# Mutating a nanobody against a YbjN domain protein

The target is a bacterial YbjN domain-containing protein, possibly a single domain of it. Its binding site is largely helical, with neighbouring loops, and mixes nonpolar and charged residues.

Target sequence: MNNLLWDLVAVTTTSWAADADSGVVWAGEFDGRRGVRLVQDCRDATTVWFETGDITLRFDAHLFGRTDDVDLQRRFLKFNHKSWPVAVSFDRREDVYLTGRIPAAAVDADMLGVIVGAIHDGVERLFPHCLAAARRGRETSR

Starting nanobody: QVQLVETGGGLVQPGGSLRLSCTASGFTSSSYSMTWYRQAPGKQRELVAVIQRIVGATNYTDSVRGRFTISRDNTKNMVYLQMNSLKPEDTAVYYCNVYDSDSWGQGTQVTVSS

Predicted structure:
């Protein structure tokens, strides 16, 4: 646990949620993690979770459910080729996430902004393709 | 209709400065992540700077970090790129855009030469 990093994340995310122009509509805690809810155009919202460790800050946001669509998976790999600080990954259940880790020593308020902005823009870019792939799957299996 | 017009390019000596402007019409640019890209002859268009919708965070490609500053003036619906300590390698046509858009304007030429 890193109390200084936690305090920085908590103060920064609270200030965003209080700013009507930030695009952050909620900040709070759940199960030892700090969450923020970002407005989106392609879907209702995205929740970003931060987990502060001694060595790293970890962050993730759910993108989509499991997909077997190979073209979509290739699109994820192409996205990852140039993306930072997040990448597309699958969790244990093969749900699709935008995730990342950075050294705790590298985190300041500006870096937290870069992280949530990259997640927001990644969701805007990728989520419509996830929907299109899901639509294709329903059409071919039905 | 969404339109973006780039201005402010020109010829400048190494070490000099330029400020590029992007005038947005048909939309509110602060509702989107806005970008500057550049394209040198024979090269692919590359991202230079981003100012993000969420929290207004900024980011830069490594070759310009510390020399270029992206900003916006929401009252004028404009986006800027302040370019300092210019190098010959910065010579390119510069474009502003909405992040992840495929629609491009004519751009503005920046030439850094002694």
């Amino acid at each position: 646990m890193n109390n200084l990093l936690w305090d920085l994340v908590a103060v920064t995310t609270t200030s965003w949620a209080a700013d009507a122009d930030s695009g952050v509509v909620w900040a709070g805690e759940f199960d030892g993690r700090r969450g923020v809810r970002l407005v989106q155009d392609c879907r209702d919202a995205t929740t970003v979770w931060f987990e502060t460790g001694d060595i790293t800050l970890r962050f993730d946001a759910h993108l989509f459910g499991r997909t077997d669509d190979v073209d979509l998976q290739r699109r994820f790999l192409k996205f990852n080729h140039k993306s930072w600080p997040v990448a597309v990954s699958f969790d244990r259940r093969e749900d699709v996430y935008l995730t990342g880790r950075i050294p705790a020593a590298a985190v300041d308020a500006d870096m937290l902004g870069v992280i949530v902005g990259a997640i927001h823009d990644g969701v805007e870019r990728l989520f419509p393709h996830c929907l299109a792939a899901a639509r294709r799957g329903r059409e071919t299996s039905r | 209709q969404v339109q973006l017009v780039e201005t402010g390019g020109g010829l400048v000596q190494p070490g000099g400065s330029l400020r590029l402007s992007c005038t947005a019409s048909g939309f509110t640019s602060s509702s989107y992540s806005m970008t500057w890209y550049r394209q040198a002859p024979g090269k692919q268009r590359e991202l230079v700077a981003v100012i993000q919708r969420i929290v207004g965070a900024t980011n830069y490609t490594d070759s310009v970090r510390g020399r270029f500053t992206i900003s916006r003036d929401n009252t004028k619906n404009m986006v800027y790129l302040q370019m300092n300590s210019l190098k010959p390698e910065d010579t390119a046509v510069y474009y502003c855009n909405v992040y992840d858009s495929d629609s491009w304007g004519q751009g503005t030429q920046v030439t850094v030469s002694s």

All structures and binding effects here are computed, not measured, and may be mistaken. Residues are numbered sequentially along each chain, without an antibody scheme.

Initially, the binder's CDR2 loop lies against the target's helical stretch from Gly113 to His120, while CDR1 and CDR3 reach target Asp121 and Arg125. Each mutant is made from, and compared with, the running best nanobody.

## S33H, I54L and Y99A

Binder Ser33 hydrogen-bonds to target Asp121, which binder Tyr99 also touches. Binder Ile54 rests against target Gly23, Val116 and His120. Would ordering this mutant give me a better binder?

Result: No, a worse one is predicted. No reliable binding position emerges, and the three mutations' effects cannot be separated.

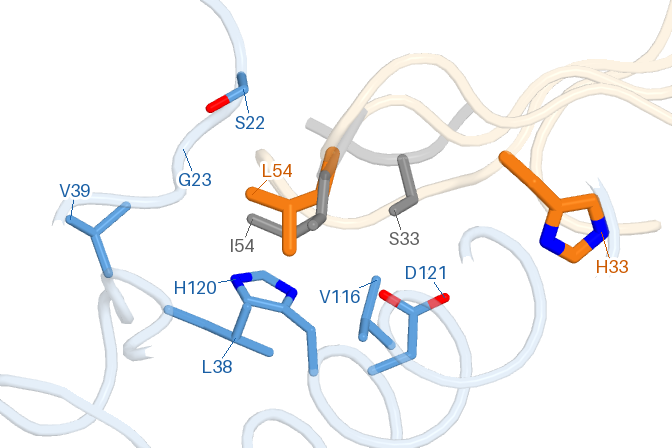
I54L and S33H near target His120 and Asp121, with old side chains gray, new ones orange and target residues blue. Each close-up shows one of several predicted models, with close polar atoms joined by dashes; some don't hold up in repeat predictions, and the text doesn't count them.

## I54Y

Binder Ile54 still sits among target Gly23, Val116 and His120. Does I54Y alone tighten or loosen the modelled complex?

Result: It loosens the modelled complex, leaving the nanobody's placement uncertain. The aromatic ring is probably too bulky here.

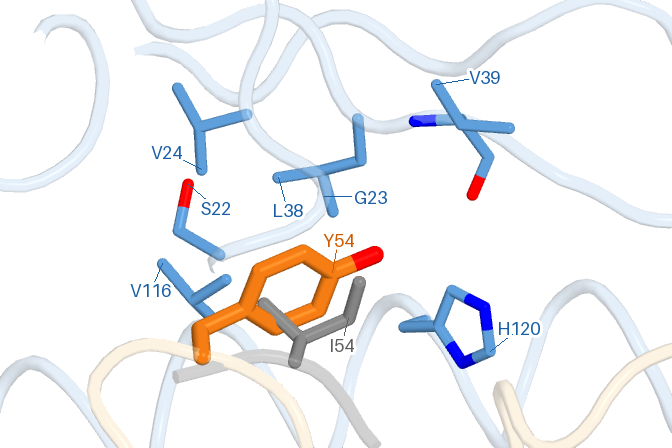
I54Y beside target Gly23, Val116 and His120.

## T58Y and D100Y

Binder Thr58 grazes target Val114, and binder Asp100 forms a salt bridge with target Arg125. Is binding tighter, looser or the same with two tyrosines?

Result: Tighter, by prediction, and this becomes the running best. Binder Tyr58 makes no lasting contact, but Tyr100 lies against target Phe79 and Arg125, with a backbone hydrogen bond to the latter. Binder Ile54 also reaches target Leu38. Ring packing may outweigh the lost salt bridge, though neither mutation is tested alone.

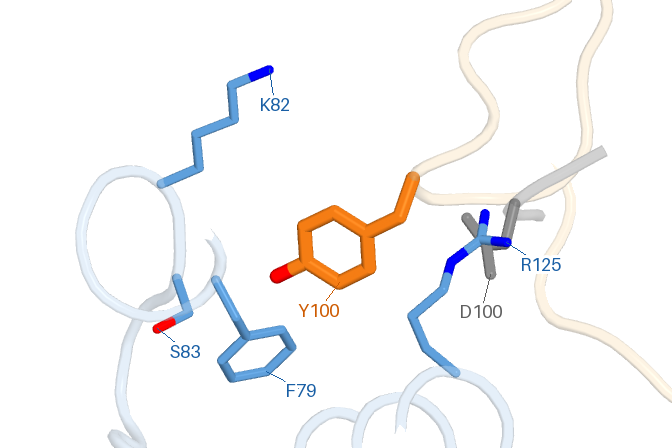
D100Y beside target Phe79, Lys82 and Arg125.

## A57R and Y99F

Binder Ala57 touches target Gly113, and binder Tyr99 touches target Asp121. Should I expect these mutations to boost binding?

Result: No, expect little change, so neither is kept. Binder Arg57 adds a salt bridge to target Asp110, while binder Phe99 only brushes target Asp121. Gain and loss may cancel, or both may be small.

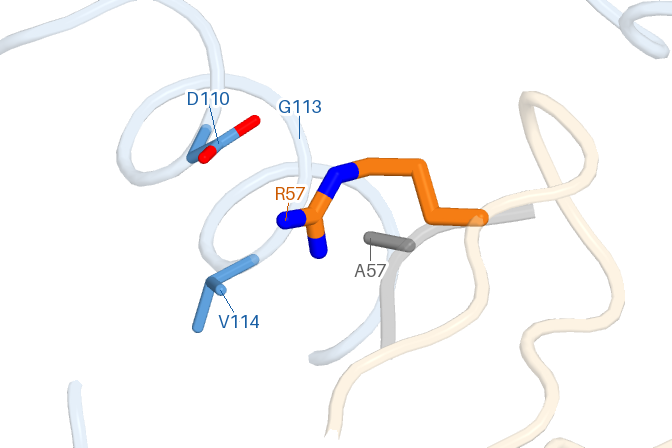
A57R beside target Asp110 and Gly113.

## S33A, Y99N and Y100N

Binder Ser33 and Tyr99 contact target Asp121, while binder Tyr100 meets target Phe79 and Arg125. Would ordering this mutant improve on my current binder?

Result: No, a far worse binder is predicted, with no dependable docking position. Losing both rings plausibly removes much of CDR3's packing surface.

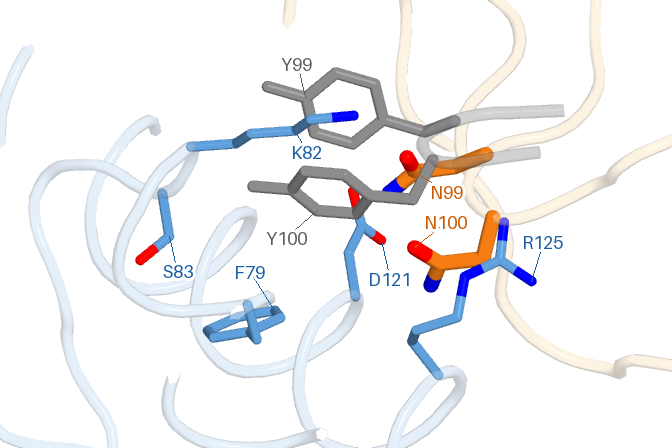
Y100N and Y99N laid onto the earlier design's pose, near target Phe79, Asp121 and Arg125.

## Q52Y

Binder Gln52 rests on target Gly117. In the model, does Q52Y tighten or loosen the complex?

Result: It greatly tightens the modelled complex and joins the running best. Binder Tyr52 covers target Gly117, Ala118 and Asp121. Small glycine and alanine residues leave a helix surface open, which probably suits a flat ring. Elsewhere, the binder gains contacts with target Val114 and Glu124 and loses those with Leu38 and Phe79.

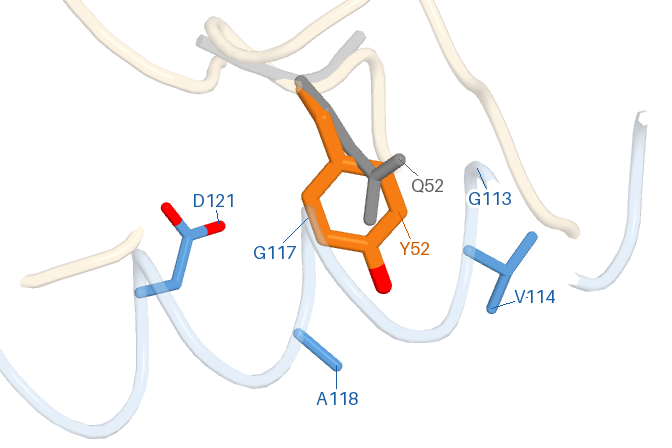
Q52Y beside target Gly117, Ala118 and Asp121.

## S33A and I54V

Binder Ser33 hydrogen-bonds to target Asp121, and binder Ile54 contacts target Gly23, Val116 and His120. What is the verdict on trimming both: tighter, looser or the same?

Result: About the same in the model, so the running best stands. Binder Ala33 touches target Asp121 and makes a backbone hydrogen bond to it, while binder Val54 retains target Val116 and His120. The nanobody shifts and trades several contacts, apparently accommodating both smaller residues.

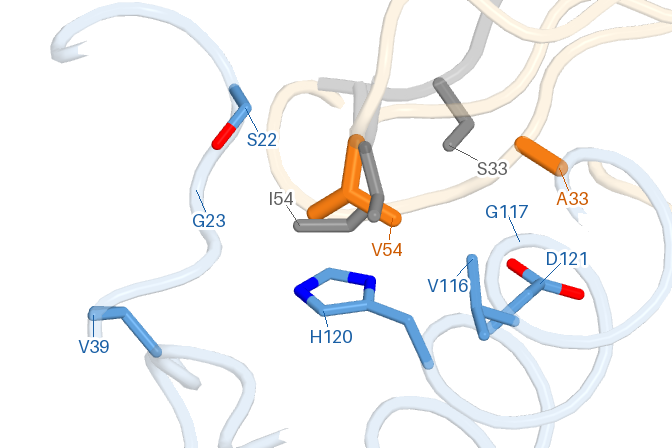
I54V and S33A near target Val116, His120 and Asp121.

## Y32F and I54Q

Binder Tyr32 scarcely reaches target Asp41, while binder Ile54 meets target Gly23, Val116 and His120. Should I expect a boost from this pair?

Result: No, expect a steep decline. Binder Phe32 has no stable contact. Binder Gln54 hydrogen-bonds to the target's His120 and Val39 backbone but loses Val116. The new bonds may not repay the cost of burying a polar amide, although Y32F could contribute.

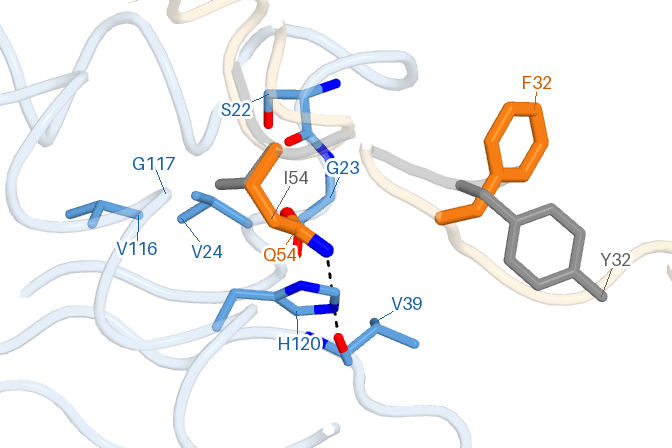
I54Q and Y32F, with target Val39, Val116 and His120.

## S33A, N59L and Y99I

Binder Ser33 and Tyr99 contact target Asp121, and binder Asn59 touches target Val114. Would ordering this mutant give me a better binder?

Result: Yes, a better binder is predicted, and all three mutations carry forward. Binder Ala33 packs against target Asp121 with a backbone hydrogen bond, binder Ile99 makes a backbone hydrogen bond to target Arg125, and binder Leu59 finds no steady partner. Binder Ser31 gains a hydrogen bond to target Asp41, and binder Ser31 and Tyr32 reach target Glu124. CDR1 may sit better, but similar contacts accompany S33A with I54V without benefit, so the cause remains unclear.

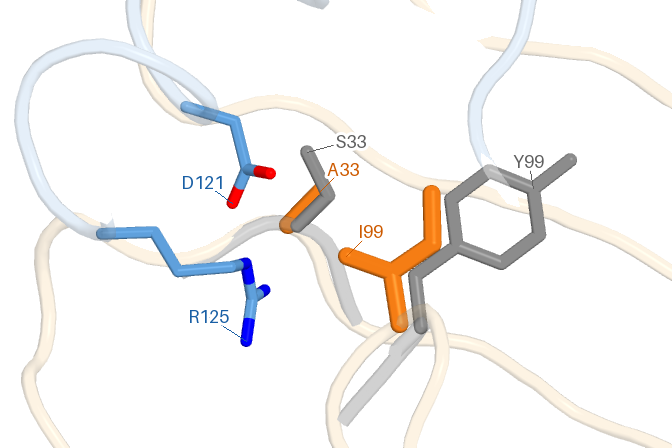
Y99I and S33A near target Asp121 and Arg125, with the old binder laid onto the new pose.

## Y32E, V55L and Y100P

Binder Tyr32 touches target Glu124 and Arg125. Binder Val55 nestles among target Trp16, Ser22, Gly113 and Val116, and binder Tyr100 now spans target Phe79, Lys82, Ser83 and Arg125. Do these mutations tighten or loosen the complex?

Result: They greatly loosen the modelled complex. Binder Glu32 brings negative charge near target Asp41 and Glu124, binder Leu55 loses a backbone hydrogen bond with target Ser22, and binder Pro100 only skims target Arg125. Repulsion and lost contacts probably combine.

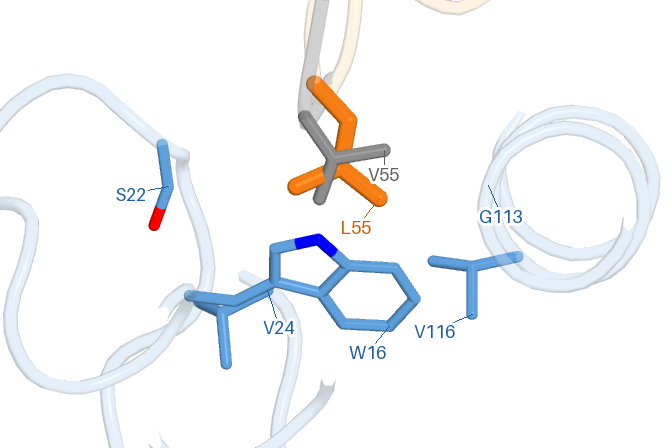
V55L beside target Trp16, Ser22 and Val116.

## A57G, I99N and Y100N

Binder Ala57 touches target Gly113, binder Ile99 hydrogen-bonds to target Arg125, and binder Tyr100 covers the patch around target Phe79. Does this mutant bind more tightly, more loosely or the same?

Result: More loosely, by prediction. Binder Asn99 adds a hydrogen bond to target Asp121, but binder Gly57 and Asn100 hardly reach the target. Binder Asp102 also loses its salt bridge with target Lys82. These losses likely outweigh the new hydrogen bonding.

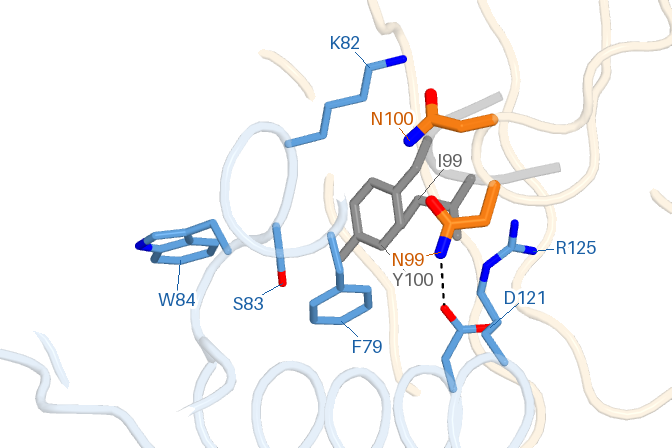
Y100N and I99N near target Phe79, Lys82, Asp121 and Arg125.

## S31G, Y52K and I54L

Binder Ser31 contacts target Asp41 and Glu124, and binder Tyr52 covers target Val114, Gly117 and Ala118. Binder Ile54 meets target Leu38, Val116, Gly117 and His120. Should I expect stronger binding from this mutant?

Result: No, expect a large decline. The nanobody cannot be placed reliably. Losing its Tyr52 ring is one plausible cause among the three changes.

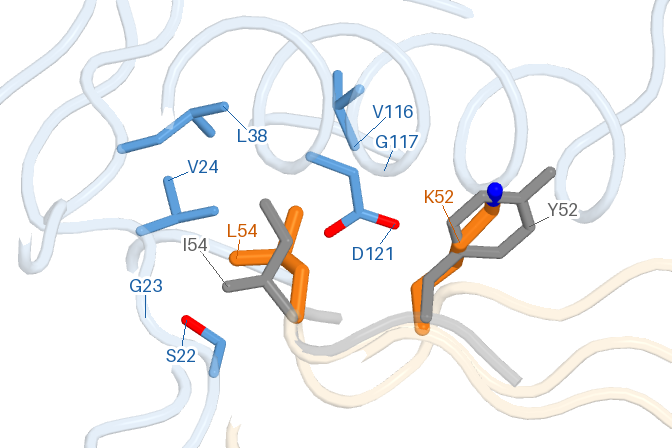
I54L and Y52K near target Leu38, Val116 and Gly117.

## Y52Q

Binder Tyr52 lies across target Val114, Gly117 and Ala118. Would restoring the original glutamine give me a better binder?

Result: No, a far worse one is predicted, without a trustworthy binding position. This lone reversal isolates the tyrosine's importance, probably as a broad surface against the helix.

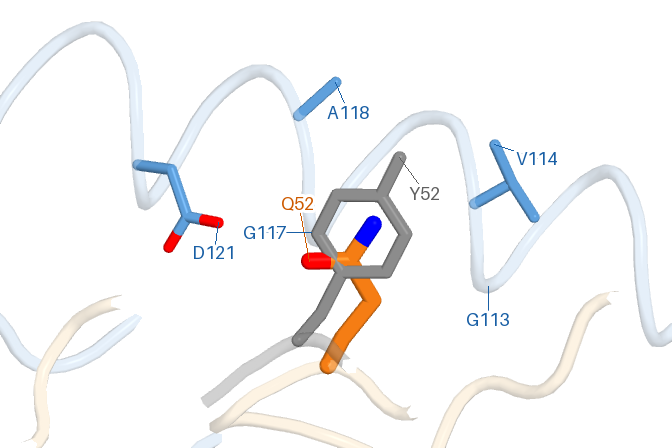
Y52Q beside target Val114, Gly117 and Ala118.

## S31K and Y52M

Binder Ser31 hydrogen-bonds to target Asp41, and binder Tyr52 covers target Val114, Gly117 and Ala118. Does this pair tighten or loosen the complex?

Result: It sharply loosens the modelled complex. Binder Lys31 merely grazes target Asp41 despite their opposite charges, and binder Met52 misses target Ala118. A flexible nonpolar chain seems a poor substitute for the ring, though the lost hydrogen bond may also matter.

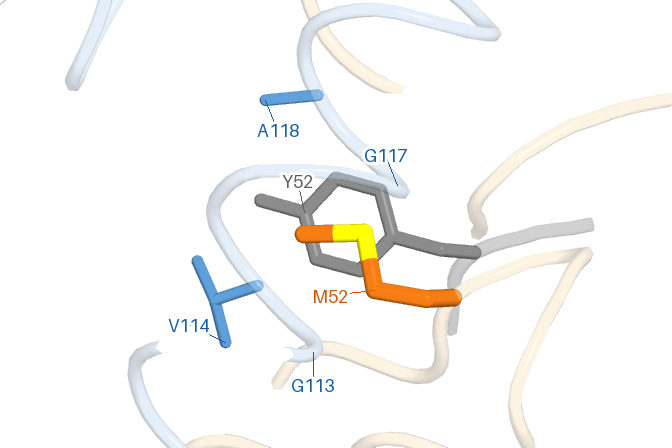
Y52M beside target Val114, Gly117 and Ala118.

## Y52R, R53K and I54W

Binder Tyr52 and Ile54 both touch the helix around target Gly117, and binder Arg53 leans on target His120. What is the verdict: tighter, looser or unchanged?

Result: Far looser in the model, despite salt bridges from binder Arg52 to target Asp121 and binder Lys53 to target Asp41. Binder Trp54 reaches the target loop at Asp21 to Gly23 but loses Leu38 and Val116. Charge pairing apparently cannot replace the earlier fit.

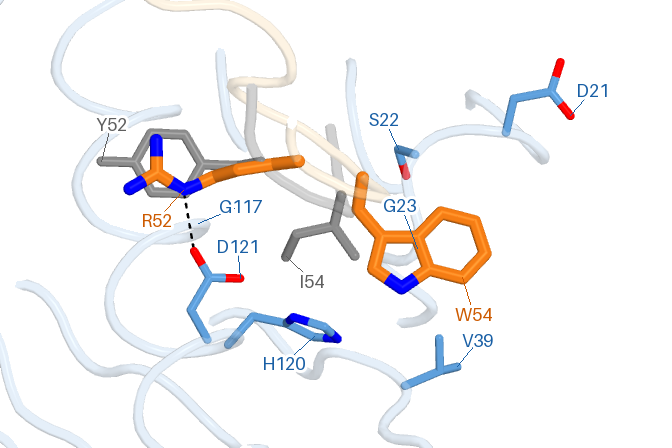
I54W and Y52R near target Asp21, Gly117 and Asp121.

## Y52L, R53K and Y100H

Binder Tyr52, Arg53 and Tyr100 touch target Gly117, His120 and Phe79 respectively, among other residues. Should I expect these replacements to boost binding?

Result: No, expect a severe decline. No convincing arrangement emerges, so contacts cannot explain it, though losing both tyrosines is a likely cause.

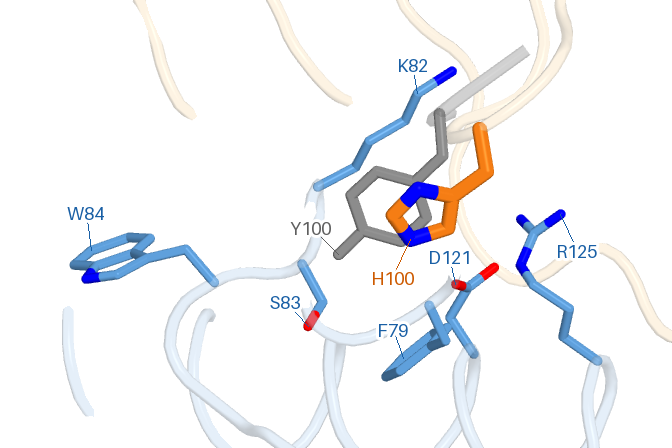
Y100H laid onto the earlier design's pose, near target Phe79, Lys82 and Arg125.

## What does this target want from a binder?

The overall best design carries S33A, Q52Y, T58Y, N59L, Y99I and D100Y. It is predicted to bind far better than the start, with a confidently modelled interface.

Final nanobody: QVQLVETGGGLVQPGGSLRLSCTASGFTSSSYAMTWYRQAPGKQRELVAVIYRIVGAYLYTDSVRGRFTISRDNTKNMVYLQMNSLKPEDTAVYYCNVIYSDSWGQGTQVTVSS

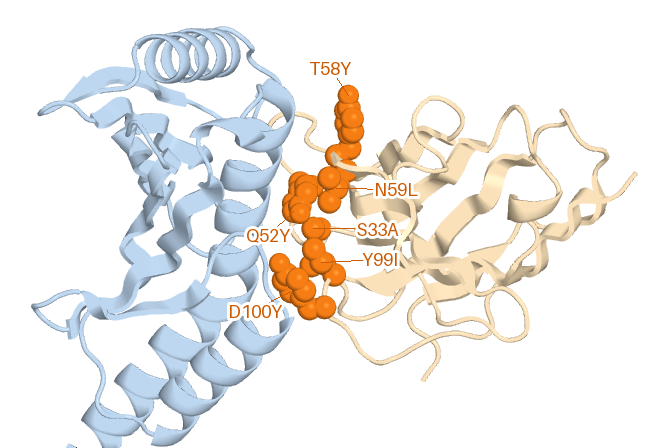
The final complex, with the target pale blue, the binder pale orange and side chains that differ from the start as orange spheres.

The predictions most clearly favor tyrosine at binder position 52, against target Val114, Gly117 and Ala118. At binder position 54, they favor compact, branched, nonpolar isoleucine or valine beside target Val116 and His120.

Evidence from combined mutations supports binder Tyr100 against target Phe79 and Arg125, binder Val55 by target Trp16, and binder Ser31, Tyr32 and a small residue at 33 facing the target's acidic residues. Binder Ile99 is accommodated, while positions 58 and 59 make no steady contact in the final design.

The predictions argue against bulky or polar residues at binder position 54 and replacing Tyr52, and, less directly, against removing Tyr100 or putting negative charge at 32. Overall, they favor well-fitted packing over salt bridges or hydrogen bonds gained at its expense.